Designing a nanobody against an Aeromicrobium lipoprotein

The target is a lipoprotein from an unclassified Aeromicrobium, possibly a single domain of it: MRPALVTTIIVLGLALGACGDNKEDKMRTIDEVASQARRDIDALAARLGSDPEVREDVITDCTPGQKDSGKDLIYTIHVTIEPGAMDRLKGEIADDLKADGWTVKEDAGSDSVRFAKGDATMGAEVWEDLGKASVGGSGGCVK

The starting nanobody, numbered sequentially along its chain, is: QVQLQESGGGLVQAGGSLRLSCAASGNIFSLIVVGWYRQAPGKEREFVAAIRLDGSTHYADSVKGRFTISRDNAKNTVYLQMNSLKPEDTAVYYCASNAEPYWGQGTQVTVSS

Here is the predicted structure of the unmutated complex.
């Protein structure tokens, strides 16, 4: 008979709970940042167009050739668009992204819009004459 | 694939300035991060400066305070402003995107003493 086993299990359960909280607060790994960036960019691509084709999906050094500089995801999709995609991008899509904590950056050209949220950035460049757009960005540098 | 073209090199006296350009085909997401590198005769290629799409920058210690990297996202172009040039800065300068590092053909910078 091991009645101390039952009491020990209850005490161990409380100790395990405390350890989990610290791990979650520190887990901004490149894998988690990249997964979130892919989801955000995929969602923007799905709002803007159809027939997505991933053009670039790579985790690389934050500073080229400097392997201790941290890692970042570079992720780019091409989509097929209908006429008026740029107006939707600048209007309802941008409004929804602003409501979700994204800000519009003023440094893009007339055919594109860039958004930022924390260290992440994404956006689109629209080629109305070609009926296509590029949707892409980065998750931000993770050191 | 991204095509990169360097320009702006030349011959300059020590203490002078040059501005290099790296123009890319494609779109702003082809240049999420861009680096400048240089190679002097008989030496390995070395890192000079990099800039990310968010505007953050990094420099090699040998060029800090003298060189400035910048970008114009509307023109899909990255610049390297080189001031207070020294003979030791003499090299072929290359730009590259780090997504899949595609090197340009390079531009020669020669600093005479």
């Amino acid at each position: 008979m091991r009645p101390a086993l039952v009491t020990t299990i209850i005490v161990l359960g409380l100790a395990l709970g405390a350890c989990g909280d610290n791990k979650e607060d520190k887990m901004r790994t490149i894998d988690e940042v990249a997964s979130q960036a892919r989801r955000d960019i995929d969602a923007l691509a799905a709002r803007l167009g159809s027939d997505p084709e991933v053009r670039e999906d790579v985790i690389t050094d934050c500073t080229p050739g400097q392997k201790d500089s941290g890692k970042d995801l570079i992720y780019t999709i091409h989509v097929t668009i209908e006429p008026g995609a740029m107006d939707r991008l600048k209007g309802e899509i941008a409004d929804d992204l602003k409501a979700d904590g994204w800000t519009v950056k003023e440094d893009a050209g007339s055919d594109s819009v860039r958004f930022a949220k924390g260290d992440a950035t994404m956006g689109a460049e629209v080629w109305e004459d070609l009926g296509k757009a590029s949707v892409g960005g980065s998750g931000g540098c993770v050191k | 694939q991204v095509q990169l073209q360097e320009s702006g090199g030349g011959l300059v006296q020590a203490g002078g300035s040059l501005r290099l350009s790296c123009a890319a085909s494609g779109n702003i997401f082809s240049l999420i991060v861009v680096g400048w590198y240089r190679q002097a005769p008989g030496k390995e290629r070395e890192f000079v400066a990099a800039i990310r799409l968010d505007g953050s920058t990094h420099y090699a210690d040998s060029v800090k305070g003298r060189f400035t990297i910048s970008r114009d996202n509307a023109k899909n172009t990255v610049y390297l402003q080189m001031n207070s040039l020294k003979p030791e800065d003499t090299a072929v300068y290359y730009c590259a995107s780090n997504a899949e590092p595609y090197w340009g053909q390079g531009t020669q910078v020669t600093v005479s003493s």

Every structure and binding outcome described here is computed rather than measured.

1. What do the binder changes Asp54→Asn in CDR2 and Pro101→Lys in CDR3 do? The design ranks higher than the start and becomes the current lead. Asp54 only grazed target Arg114, whereas Asn hydrogen-bonds to the backbone of target Asp119 and rests against Thr121. Lys101 forms a salt bridge with target Glu56, where Pro had no stable contact. Either change could account for the gain.

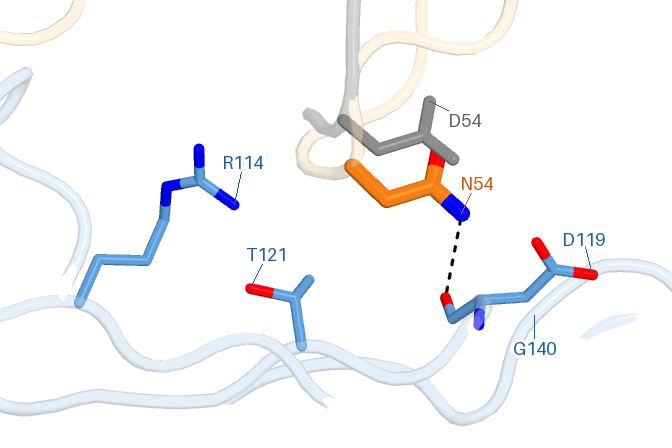
Asp54→Asn near target Arg114, Asp119 and Thr121, with the old side chain gray, the new one orange and target residues blue. Only one of the repeated predictions is pictured each time, with dashes for its possible hydrogen bonds; the description keeps to bonds found in a majority of the models.

2. How does the binder take Ile32→Leu in CDR1 with Asn98→Ser in CDR3? It ranks far lower, and no reliable binding pose emerges. Ile32 lay against target Ile74 and Gly137, while Asn98 touched Ile74 and hydrogen-bonded to target Glu56. Different branching or a shorter reach may spoil this fit.

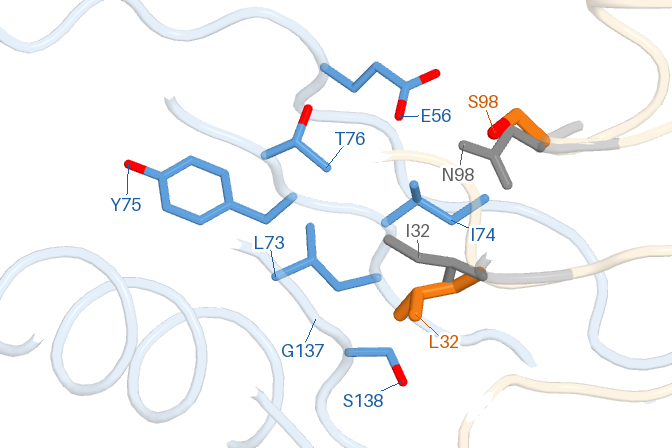
Ile32→Leu and Asn98→Ser, overlaid on the earlier pose, near target Glu56, Ile74 and Gly137.

3. What about Asn54→Asp and His58→Asn, both in CDR2? This pair comes out behind in the prediction. Asp54 gives up the contacts with target Asp119 and Thr121. Asn58 still touches target Thr63 but lacks histidine's hydrogen bond to it and its contact with Cys62.

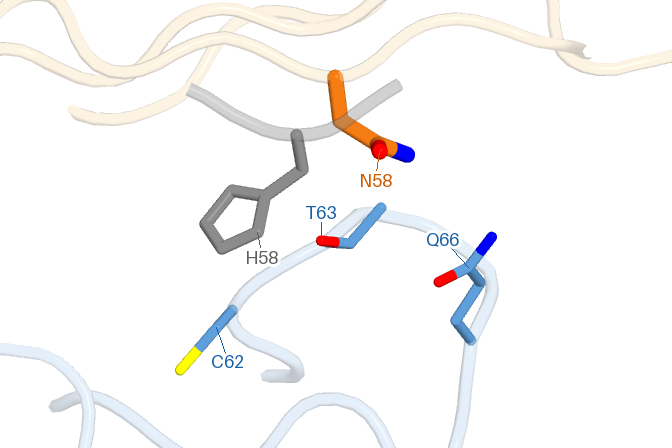
His58→Asn beside target Cys62, Thr63 and Gln66.

4. And His58→Asn alone? It ranks about level with the current lead, which stays. Here Asn keeps the hydrogen bond to target Thr63, so the ring seems dispensable. That points to Asp54 as the likelier problem in trial 3.

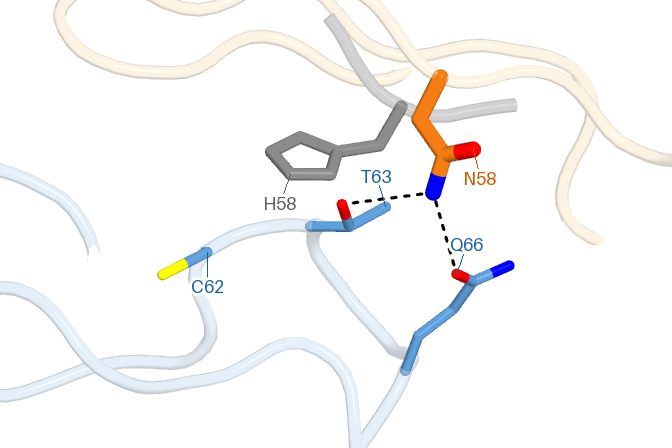
His58→Asn with target Cys62, Thr63 and Gln66.

5. What follows from Phe29→Leu in CDR1 and Arg52→Tyr in CDR2? The variant ranks much worse and cannot be placed on the target with confidence. Phe29 covered target Gly123, Ala124, Ser134 and Gly136. Arg52 made a salt bridge with target Asp72 and a hydrogen bond to the Cys62 backbone. Leu lacks the flat ring and Tyr the charge, and either loss could be responsible.

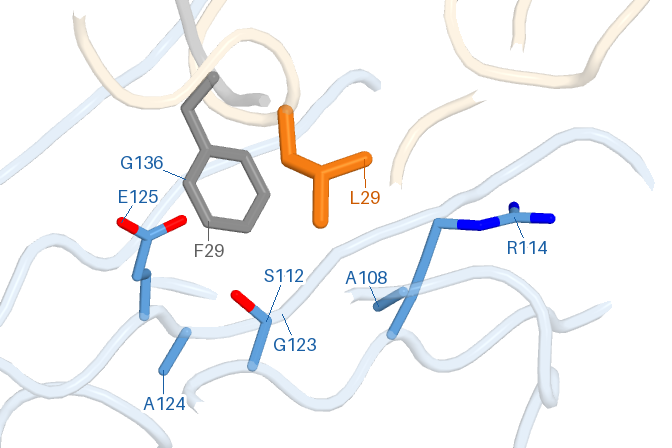
Phe29→Leu, overlaid on the earlier pose, near target Gly123, Ala124 and Gly136.

6. How does CDR3 fare with Ala99→Gly and Lys101→Ile? The result is expected to be a weaker binder. Without alanine's methyl group, position 99 merely brushes target Thr60. Ile101 meets target Val58 but forfeits the Glu56 salt bridge, perhaps a poor trade beside an acidic side chain.

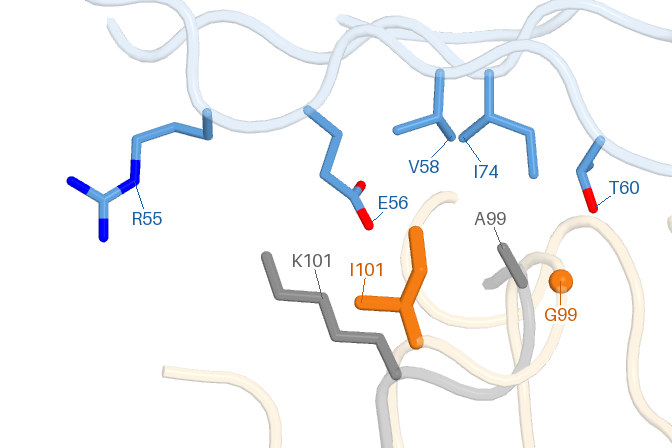
Ala99→Gly and Lys101→Ile near target Glu56, Val58 and Thr60.

7. Does Ile28→Leu in CDR1 matter? It comes out ahead in the prediction and is carried forward as the current lead. Ile hardly reached target Glu125, while Leu28 makes a backbone hydrogen bond with it. Leucine's side chain cannot hydrogen-bond, so moving the branch away from the main chain may simply let the loop settle better.

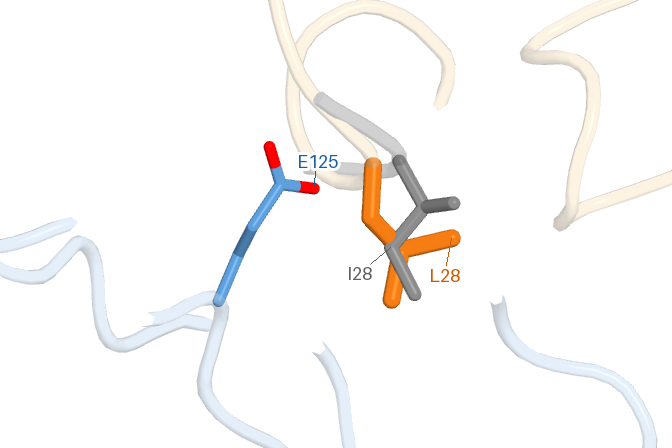
Ile28→Leu beside target Glu125.

8. What does Asn54→Asp do by itself? The design ranks lower. The hydrogen bond to target Asp119 and the contact with Thr121 give way to a glancing touch on Arg114. Asp is nearly the same size as Asn, so the likely causes are its missing amide donor and its negative charge near Asp119.

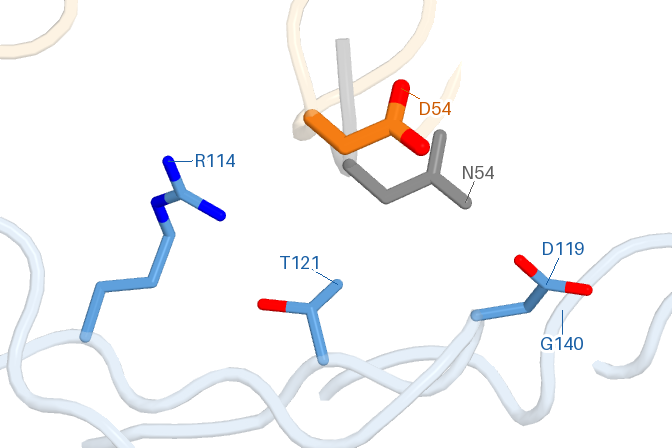
Asn54→Asp near target Arg114, Asp119 and Thr121.

9. What if Asn54→Leu comes with Lys101→Phe? A much weaker binder is expected. Leu54 still lies against target Asp119 and Thr121 but cannot supply the hydrogen bond, and Phe101 finds no lasting partner in place of target Glu56. Both sites trade polar groups for hydrophobic ones, and their shares of the loss are unknown.

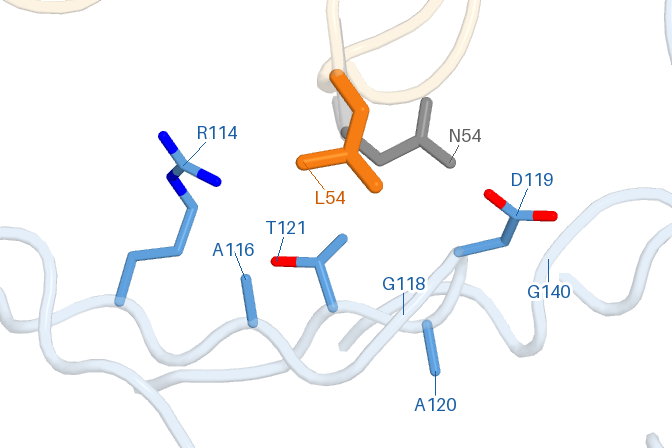
Asn54→Leu near target Asp119 and Thr121.

10. Where do Phe29→Trp in CDR1 and Tyr102→Phe in CDR3 leave the design? It falls behind in the prediction. Trp29 adds target Arg114, Met122 and Gly137 but leaves Thr76 and Val135, and the binder's Leu28 loses its backbone hydrogen bond. The larger ring may displace the loop. Phe102 drops tyrosine's faint contact with target Glu56.

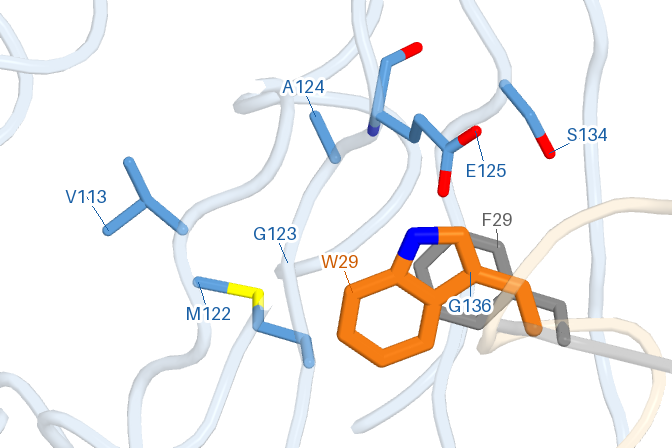
Phe29→Trp among target Met122, Gly123, Ala124 and Gly136.

11. What is the effect of Ile32→Val with Tyr102→Val? The pair ranks worse. Val32, one carbon shorter, keeps target Ile74 but no longer reaches Gly137, and Val102 has no consistent contact. The binder's His58 also loses its hydrogen bond to target Thr63. Looser packing at 32 is plausible, though not tested alone.

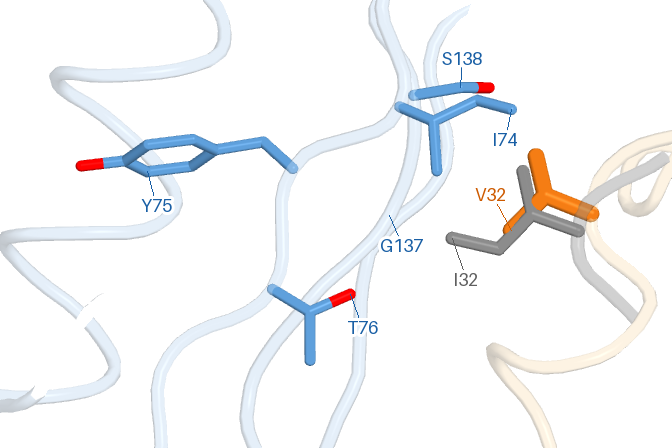
Ile32→Val near target Ile74 and Gly137.

12. How does CDR1 respond to Leu28→Val and Phe29→Tyr? The design ranks far lower. Val28 retains the backbone hydrogen bond to target Glu125. Tyr29 hydrogen-bonds to the backbone of target Val113 but leaves Thr76 and the stretch from Ser134 to Gly136, suggesting that the hydroxyl draws the ring out of its seat.

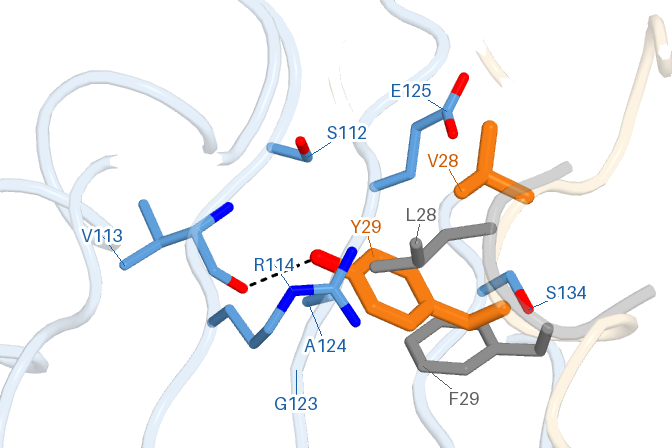
Phe29→Tyr and Leu28→Val near target Val113, Gly123, Glu125 and Ser134.

13. What happens with Phe29→Leu and, in CDR2, Leu53→Tyr? The variant comes out far behind in the prediction, and its pose shifts. Leu29 holds none of the ring's contacts steadily. Leu53 rested on target Arg114 and Thr121; Tyr keeps Thr121, reaches Gly137 and makes a backbone hydrogen bond with Arg114. Losing the ring at 29 may outweigh these additions, or Tyr53 may itself crowd the site.

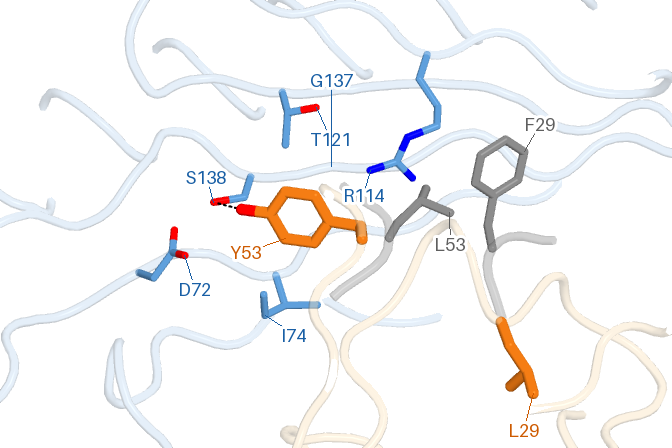
Phe29→Leu and Leu53→Tyr near target Arg114, Thr121 and Gly137, with the old binder overlaid on the new pose.

14. What do Ala99→Tyr and Tyr102→Lys bring to CDR3? They rank much worse. Tyr99 leaves target Thr60 for Glu56 and Thr76, hydrogen-bonding to the latter, while Lys102 gains no steady partner. The binder's Phe29, Asn54 and His58 all lose contacts, so the bulk at 99 may unsettle the wider interface.

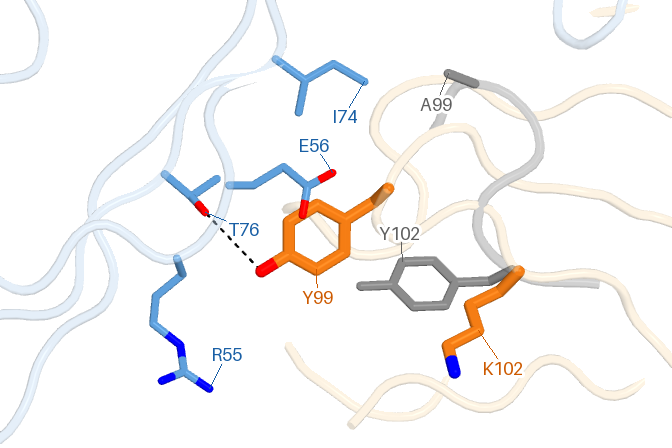
Ala99→Tyr and Tyr102→Lys near target Glu56 and Thr76, with the old binder overlaid on the new pose.

15. How about Asn98→Lys and Glu100→Met, also in CDR3? This design is expected to be a weaker binder. Lys98 forms a salt bridge with target Glu56 but abandons Ile74, and Met100 leans on target Pro64, which Glu only skimmed. Since the binder's Lys101 already pairs with Glu56, another positive charge may add little, while contacts slip in CDR1 and CDR2.

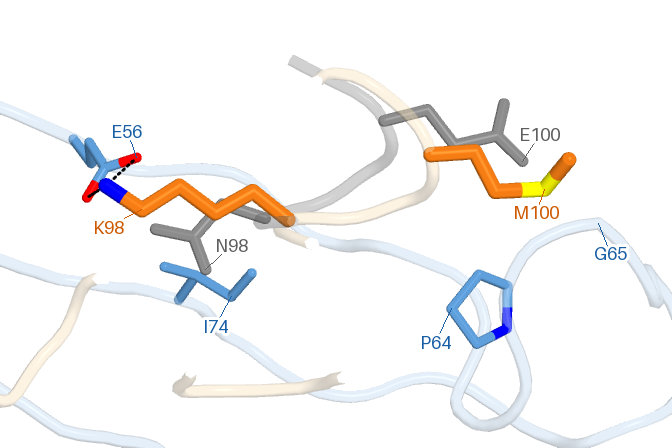
Asn98→Lys and Glu100→Met near target Glu56, Pro64 and Ile74.

16. Does His58→Asn behave differently with Leu28 in place? It again ranks about the same and is not adopted. Asn loses target Cys62 but still touches and hydrogen-bonds to Thr63, which appears to be enough.

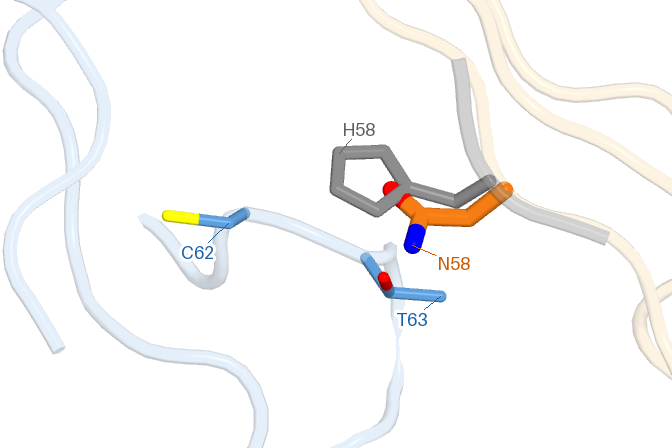
His58→Asn next to target Cys62 and Thr63.

17. What does Asn54→Arg do? It ranks far lower. Arg touches target Asp119 but forms no salt bridge, hydrogen-bonds to the Gly118 backbone instead and loses Thr121. The long side chain probably overshoots a site that fits Asn, despite the nearby negative charge.

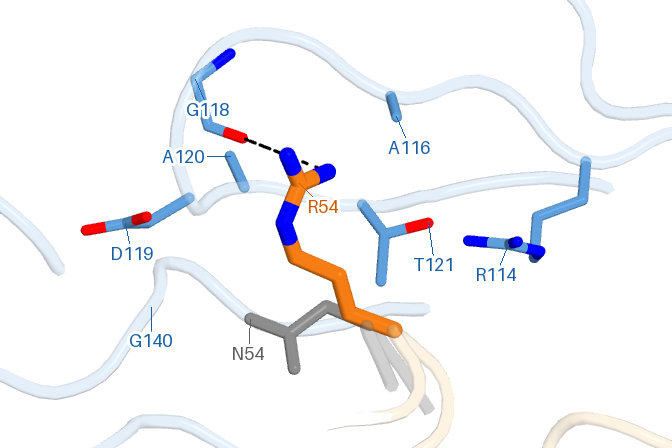
Asn54→Arg near target Gly118, Asp119 and Thr121.

The best design overall comes from trial 7 and carries Ile28→Leu, Asp54→Asn and Pro101→Lys. It ranks far higher than the start, with a confidently predicted interface: QVQLQESGGGLVQAGGSLRLSCAASGNLFSLIVVGWYRQAPGKEREFVAAIRLNGSTHYADSVKGRFTISRDNAKNTVYLQMNSLKPEDTAVYYCASNAEKYWGQGTQVTVSS

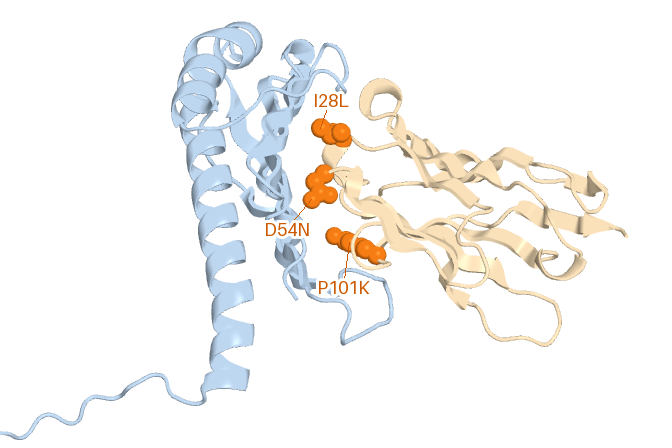
The final complex, with the target pale blue, the binder pale orange and side chains that differ from the start as orange spheres.

What does this target want from a binder? In CDR1, the predictions favor Leu28 beside target Glu125, a flat Phe29 ring over the small residues around target Gly123 and Gly136, and Ile32 against target Ile74. In CDR2 they favor Arg52 paired with target Asp72, Leu53 against target Arg114 and Thr121, and a compact, neutral Asn54 bonding to the target's Asp119 backbone. Either His or Asn serves at 58. In CDR3 they favor Asn98 and Lys101 at target Glu56, with a small Ala99 against target Thr60. The binder's Tyr37, Phe47 and Ala50, never varied, surround target Pro64.

Only the preferences at 28, 54 and 58 rest on single changes; the others are inferred from pairs. The predictions weigh against a charge at 54 and, less certainly, against replacing Phe29, enlarging Ala99 or swapping polar partners for hydrophobic ones. New contacts tend not to pay when established ones are lost elsewhere.